Designing a minibinder for a Pseudomonas universal stress protein

The target is a universal stress protein from Pseudomonas.

Target sequence: MPYEHILVAIDLTDECDPVIRRASLLAKASGTKLSIVHIVEPMAMAFGGDVPMDLSQLQQQQFDQAKEKLKQVQDKYKDLDVKWGESHLVYGQPRQEIHQLAKNQACDLIVVGSHGRHGLALLLGSTANDVLHGAPCDVLAVSLKKADARKPE

Starting binder sequence: MSFTRRAFLDFIRSKGNRISLKDIIDLHYAKGFEEKDIDVMRDVILENGAIIREEELPGGYEPVFSFSNPR

Computed backbone of the complex, before any changes:
């Protein structure tokens, strides 16, 4: 059951912390390689014909901001005792790019965050369910709920 | 622990620590659980770090949740 290469899909917010730490515990247990990915989604294509918009400049600014934040995440966690792979910043649709990267890097586990939602149809939340559908390998969903000492489990 | 949590854990164990989404749905209706009980089942899945994979089952592809020592 030991994994060889874990791909951690993260948002570039503080919510990445529980996801990275849970994946690092799994990776540390077996000397597993741990890689990180963030997907920068294309801007919406909802612009009118008479309202010009420089999407190239906005997309580049979005990408540059994500690159800076990913570097901050790398620096924050670089001292964790794990075997680090590459950090990836990828432009595209999250499900498709995460699956493709996992295939290309021969990852055998994808770790994603889950906000959880009411109803059985949204048991893991929309993001985790989307990544799970058609995934090329195992998936682990990590709760993004804040810790609450008054609700121990 | 809550009745729902214990019932769900017993169910998981009775299935050899591997359950499909259909198993969860069937259990929910068989026990007459309410929407709040879904939150308890979700917490068990996430807190125990279930490994999830889509598998081909008689009704089609669906998520299968695998647990190592659920509590």

All structures and binding effects here are computed estimates that experiments would have to confirm.

Q: With the starting design as our reference, does I38V leave binding intact?

A: No, it impairs predicted binding. Binder Ile38, in helix 3, rests against the target's loop residues Gly119 and Leu120. Valine, a carbon smaller, only grazes them and Leu123, and binder Arg42 loses its hydrogen bond to the target's Leu123 backbone. The extra carbon probably helps seat the helix.

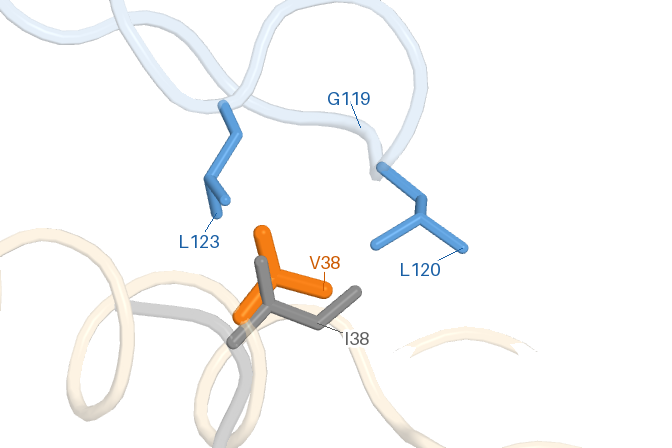
I38V, with the old side chain gray, the new one orange, and target Gly119, Leu120 and Leu123 blue. Each close-up shows one of several predicted models, with close polar atoms joined by dashes; some don't hold up in repeat predictions, and the text doesn't count them.

Q: Does I52V+E54D make the binder less sticky?

A: Yes, far less sticky in the prediction. In strand 2, binder Ile52 contacts target Leu124 and Leu132 and pairs backbones with Val139, while binder Glu54 hydrogen-bonds to target His133 and the Gly134 backbone. With both shortened, the binder cannot be placed reliably, and this round cannot apportion the blame.

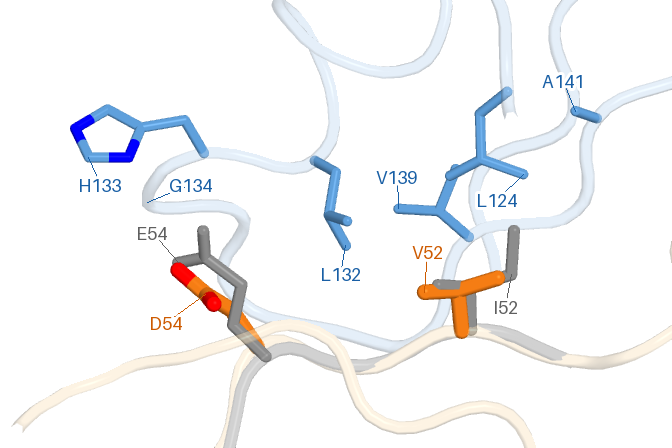
I52V+E54D with target Leu124, Leu132, His133, Gly134 and Val139.

Q: Is E35Q a favorable change for binding?

A: It is predicted to be about neutral, so the reference stays. Either side chain on helix 3 lies against target His118. Glutamine adds a hydrogen bond to the target's Gly119 backbone, but binder Arg42 loses its packing against target Arg117, perhaps offsetting the gain.

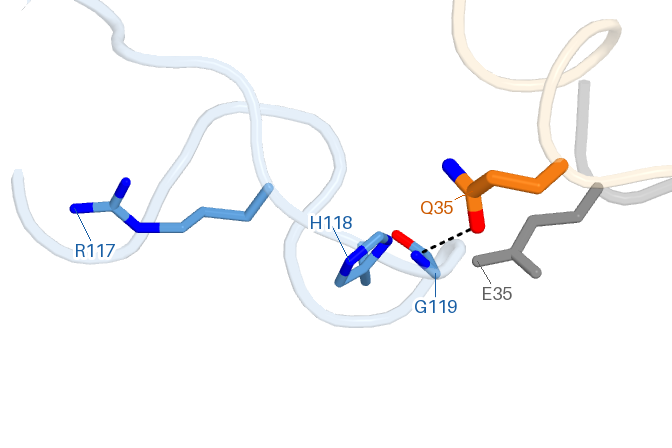
E35Q with target Arg117, His118 and Gly119.

Q: Does binding survive E47M?

A: No, predicted binding suffers badly, and no dependable complex emerges. Binder Glu47, in helix 3, has no lasting contact with the target, so the contacts do not explain this loss.

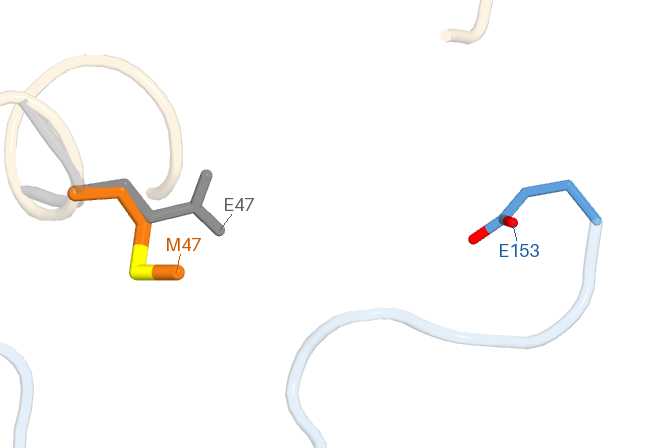
E47M with target Glu153.

Q: Does E54Y loosen the binder's hold?

A: Yes, the modelled hold is far weaker, and the binder's placement becomes uncertain. A bulky, neutral ring probably cannot reproduce glutamate's hydrogen bonds to the target loop at His133 and Gly134.

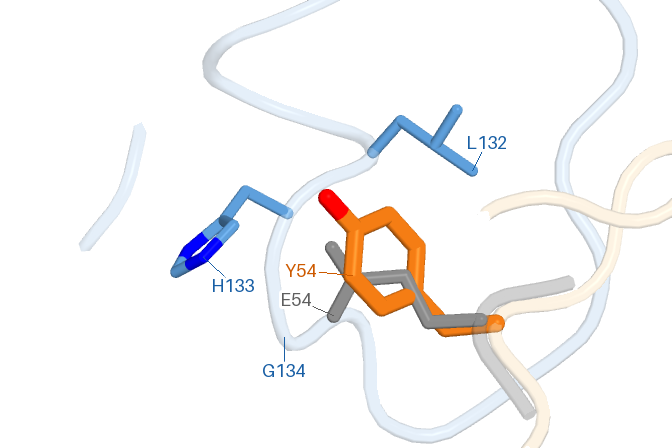
E54Y with target Leu132, His133 and Gly134.

Q: Would you call L21Q favorable?

A: Yes, predicted binding improves, and this variant becomes the reference. Binder Leu21, in helix 2, only brushes target Leu120 and Leu123, and glutamine brushes just Leu120. Elsewhere, binder Arg53 gains packing against target Asp138. A polar residue may suit this peripheral position, though the local contacts offer little explanation.

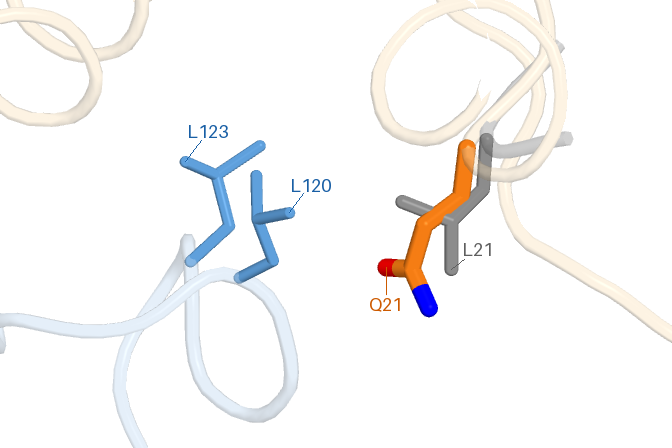
L21Q with target Leu120 and Leu123.

Q: Does I51S leave binding intact?

A: No, it severely impairs computed binding. Binder Ile51, in strand 2, lies across Asp138 and Leu140 of a target strand. Small, polar serine presumably cannot cover that surface, and the variant has no reliable docking position.

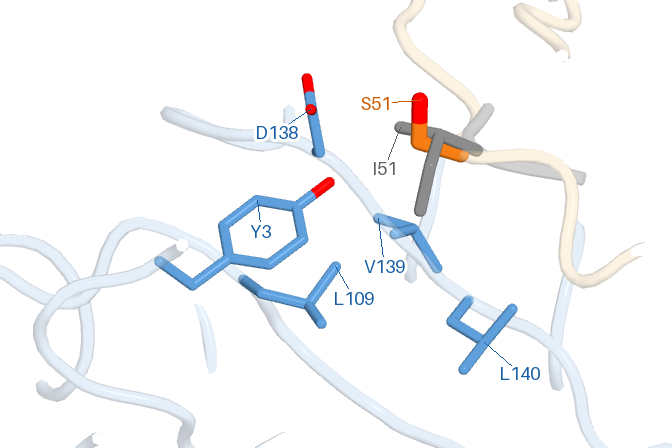
I51S with target Tyr3, Leu109, Asp138, Val139 and Leu140.

Q: With R53F, does the binder become less sticky?

A: Yes, it is predicted to be much less sticky. Binder Arg53, in strand 2, forms a salt bridge with target Asp138 and a hydrogen bond to the Cys137 backbone. Phenylalanine's side chain can supply neither, which may be why no convincing complex is found.

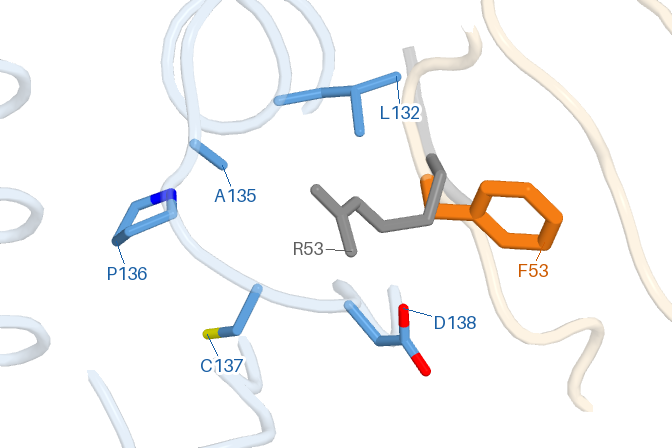
R53F with target Pro136, Cys137 and Asp138.

Q: Could you say whether E54Q is favorable?

A: It is strongly unfavorable in the prediction. Glutamine trades the hydrogen bonds to target His133 and Gly134 for one to the Leu132 backbone. Binder Ile52 also loses target Leu124, and binder Arg53 loses target Cys137. Since glutamine is about the size of glutamate, the charged carboxylate seems to matter.

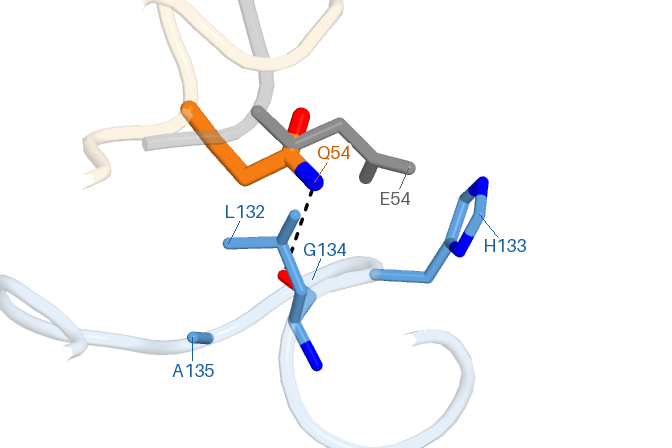
E54Q with target Leu132, His133, Gly134 and Ala135.

Q: Does I52V alone preserve binding?

A: No, modelled binding weakens. Valine keeps the contacts with target Leu124 and Leu132 and the backbone bond to Val139, but may fill the hydrophobic space less fully. Binder Arg53 gains a hydrogen bond to the target's Pro136 backbone and loses packing against Asp138. The loss is smaller than with I52V+E54D, suggesting that E54D contributed there, although the reference has since changed.

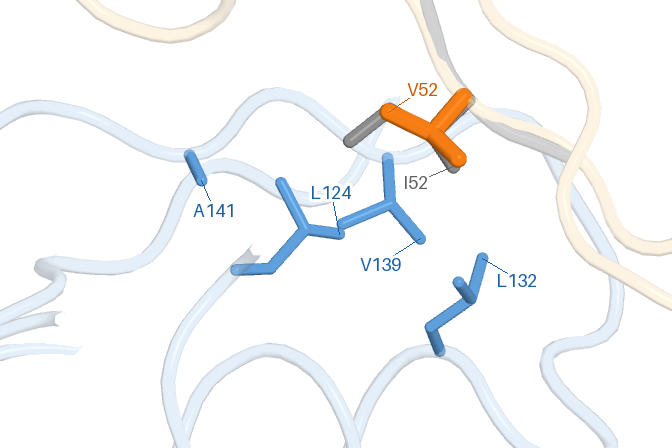
I52V with target Leu124, Leu132, Val139 and Ala141.

Q: Does H28F+F65V weaken the binder's grip?

A: Yes, the predicted grip is far weaker, with no trustworthy bound arrangement. In the reference, binder His28 in helix 2 meets target Leu120, and binder Phe65 in strand 3 covers target Leu124. Changing the first ring or removing the second could be responsible, and this round cannot separate them.

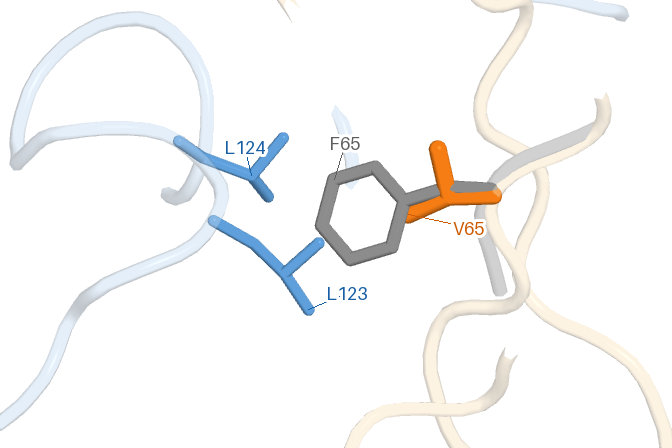
F65V with target Leu123 and Leu124.

Q: Is R53W a change for the better?

A: No, computed binding is far worse. Tryptophan only skims target Leu132 and Asp138, without the salt bridge or the bond to Cys137. New contacts from binder Gln21, Glu35 and Arg42 do not compensate. As with phenylalanine, aromatic bulk appears a poor substitute for arginine's charge and flexible reach.

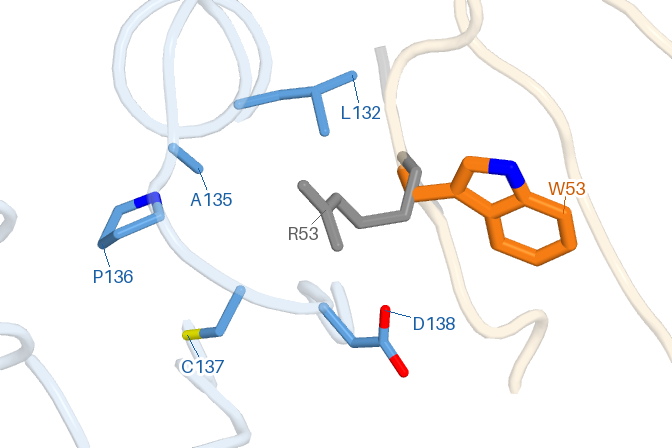
R53W with target Leu132, Cys137 and Asp138.

Q: Does P63L leave binding intact?

A: No, it lowers predicted binding. Binder Pro63, in strand 3, sits against target Leu132, and leucine reaches His133 as well. Elsewhere, however, binder Ile25 and Ile38 lose target Leu120 and Gly119 respectively, and binder Asp39 loses a hydrogen bond to target His118. The larger residue may tilt the binder away from that loop.

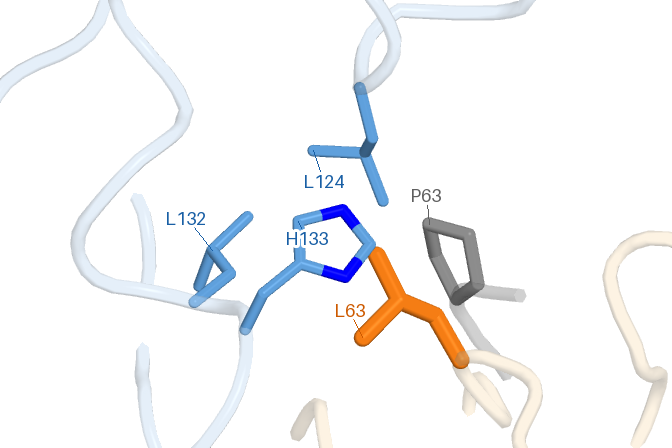
P63L with target Leu124, Leu132 and His133.

Q: With D26A+E62D, is the binder less sticky?

A: No, it is predicted to be stickier, and both mutations join L21Q in the reference. Neither binder position, 26 in helix 2 or 62 in strand 3, steadily touches the target before or after, and binder Asp39 loses its bond to target His118. The contacts leave the gain unexplained, and neither mutation can take individual credit.

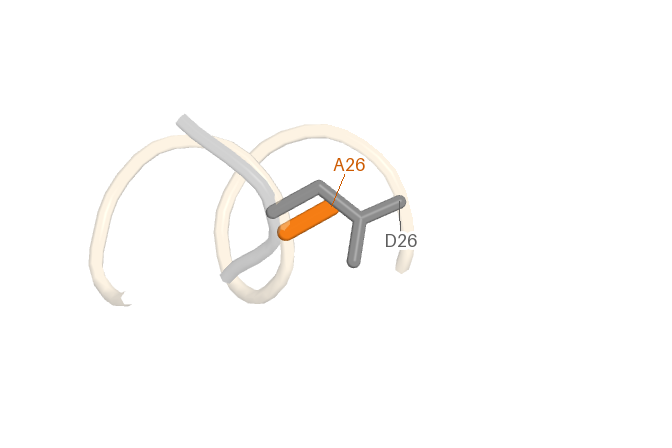
D26A, with no target residue near enough to draw.

Q: Would E54H be a favorable change?

A: No, it is predicted to be very unfavorable. Histidine merely grazes target Leu132 and Gly134, without glutamate's hydrogen bonds, and neighboring binder Arg53 loses its contacts with target Cys137 and its packing against Asp138. Again, this loop seems to prefer a carboxylate with glutamate's reach.

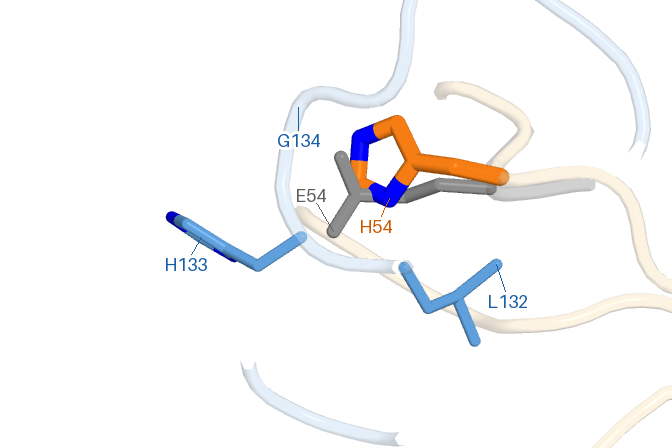
E54H with target Leu132, His133 and Gly134.

Q: Does binding hold up with F3Y?

A: Yes, and predicted binding improves, so F3Y enters the reference. Neither ring at binder position 3, in helix 1, makes a persistent target contact, and binder Ile52 loses its contact with target Leu124. The added hydroxyl might benefit the binder's own fold, but the interface supplies no reason.

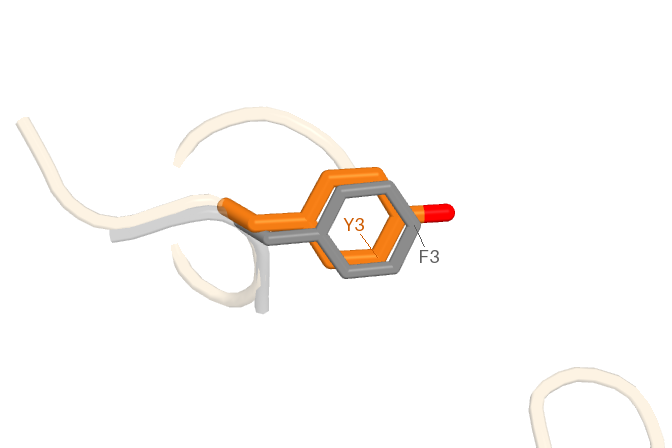
F3Y, with no target residue near enough to draw.

Q: On this updated reference, does I51S reduce stickiness?

A: Yes, modelled binding again falls sharply. Serine makes only glancing contact with target Tyr3, Asp138 and Val139, giving up Leu140. Binder Ile52 regains target Leu124, but binder Arg53 loses its bond to target Cys137. Both serine rounds suggest a need for hydrophobic bulk here.

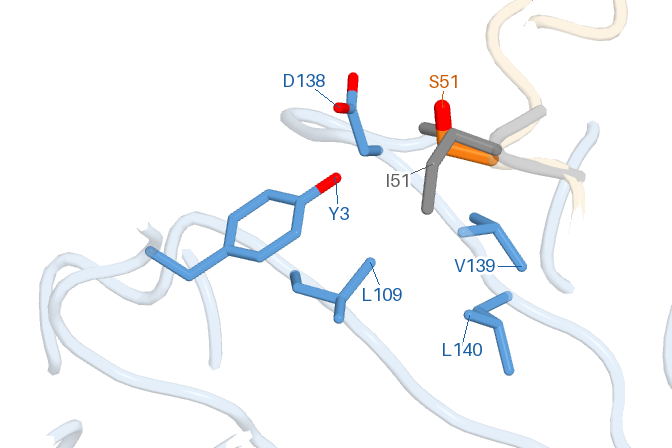
I51S with target Tyr3, Asp138, Val139 and Leu140.

Q: Is R53V+P63I favorable for binding?

A: No, the prediction is far worse. Binder Val53 scarcely reaches target Asp138 and lacks arginine's salt bridge and hydrogen bond. Binder Ile63 still meets target Leu132, while binder Ile52 loses packing against target Val139. Other mutations at each position hurt on their own, so both may contribute.

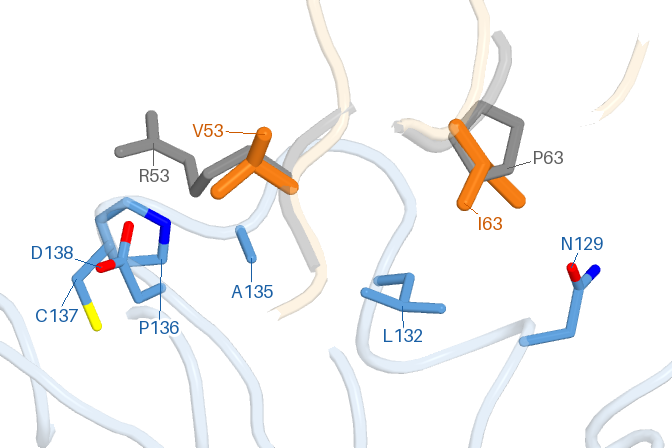
R53V+P63I with target Leu132, Pro136, Cys137 and Asp138.

The best design overall carries F3Y+L21Q+D26A+E62D. It is predicted to bind far better than the start, with a confidently modelled interface.

Final binder sequence: MSYTRRAFLDFIRSKGNRISQKDIIALHYAKGFEEKDIDVMRDVILENGAIIREEELPGGYDPVFSFSNPR

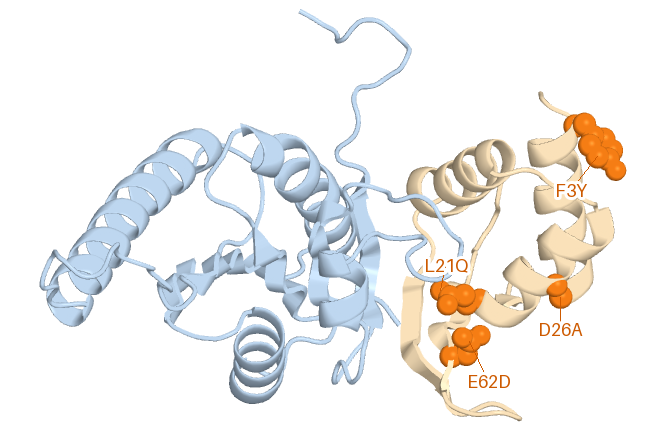
The final complex, with the target pale blue, the binder pale orange, and side chains that differ from the start as orange spheres.

What, then, does this target want? The predictions favor a binder strand paired with the target's backbone at Val139. Along it, they favor full-sized hydrophobic side chains at binder Ile51 and Ile52, facing target Leu140 and Leu132, a positive Arg53 for target Asp138 and Cys137, and a negative Glu54 for target His133 and Gly134.

They also favor covering the target's leucines: Leu120 with binder Ile25, His28 and Ile38, Leu123 with binder Ile45, Leu124 with binder Phe65, and Leu132 with binder Pro63. In the final model, binder Arg42 hydrogen-bonds to the target backbone at Arg117 and Leu123, binder Asp43 forms a salt bridge with target Lys145, and binder Leu46 rests on target Ser114, Ala141 and Ser143, though no round varies these three.

The predicted gains come from positions at or beyond the edge of the interface, but E47M shows that such positions are not always safe to change. The predictions argue against shrinking binder isoleucines 38, 51 and 52, enlarging Pro63, or trading the charges of Arg53 and Glu54 for neutral or aromatic side chains.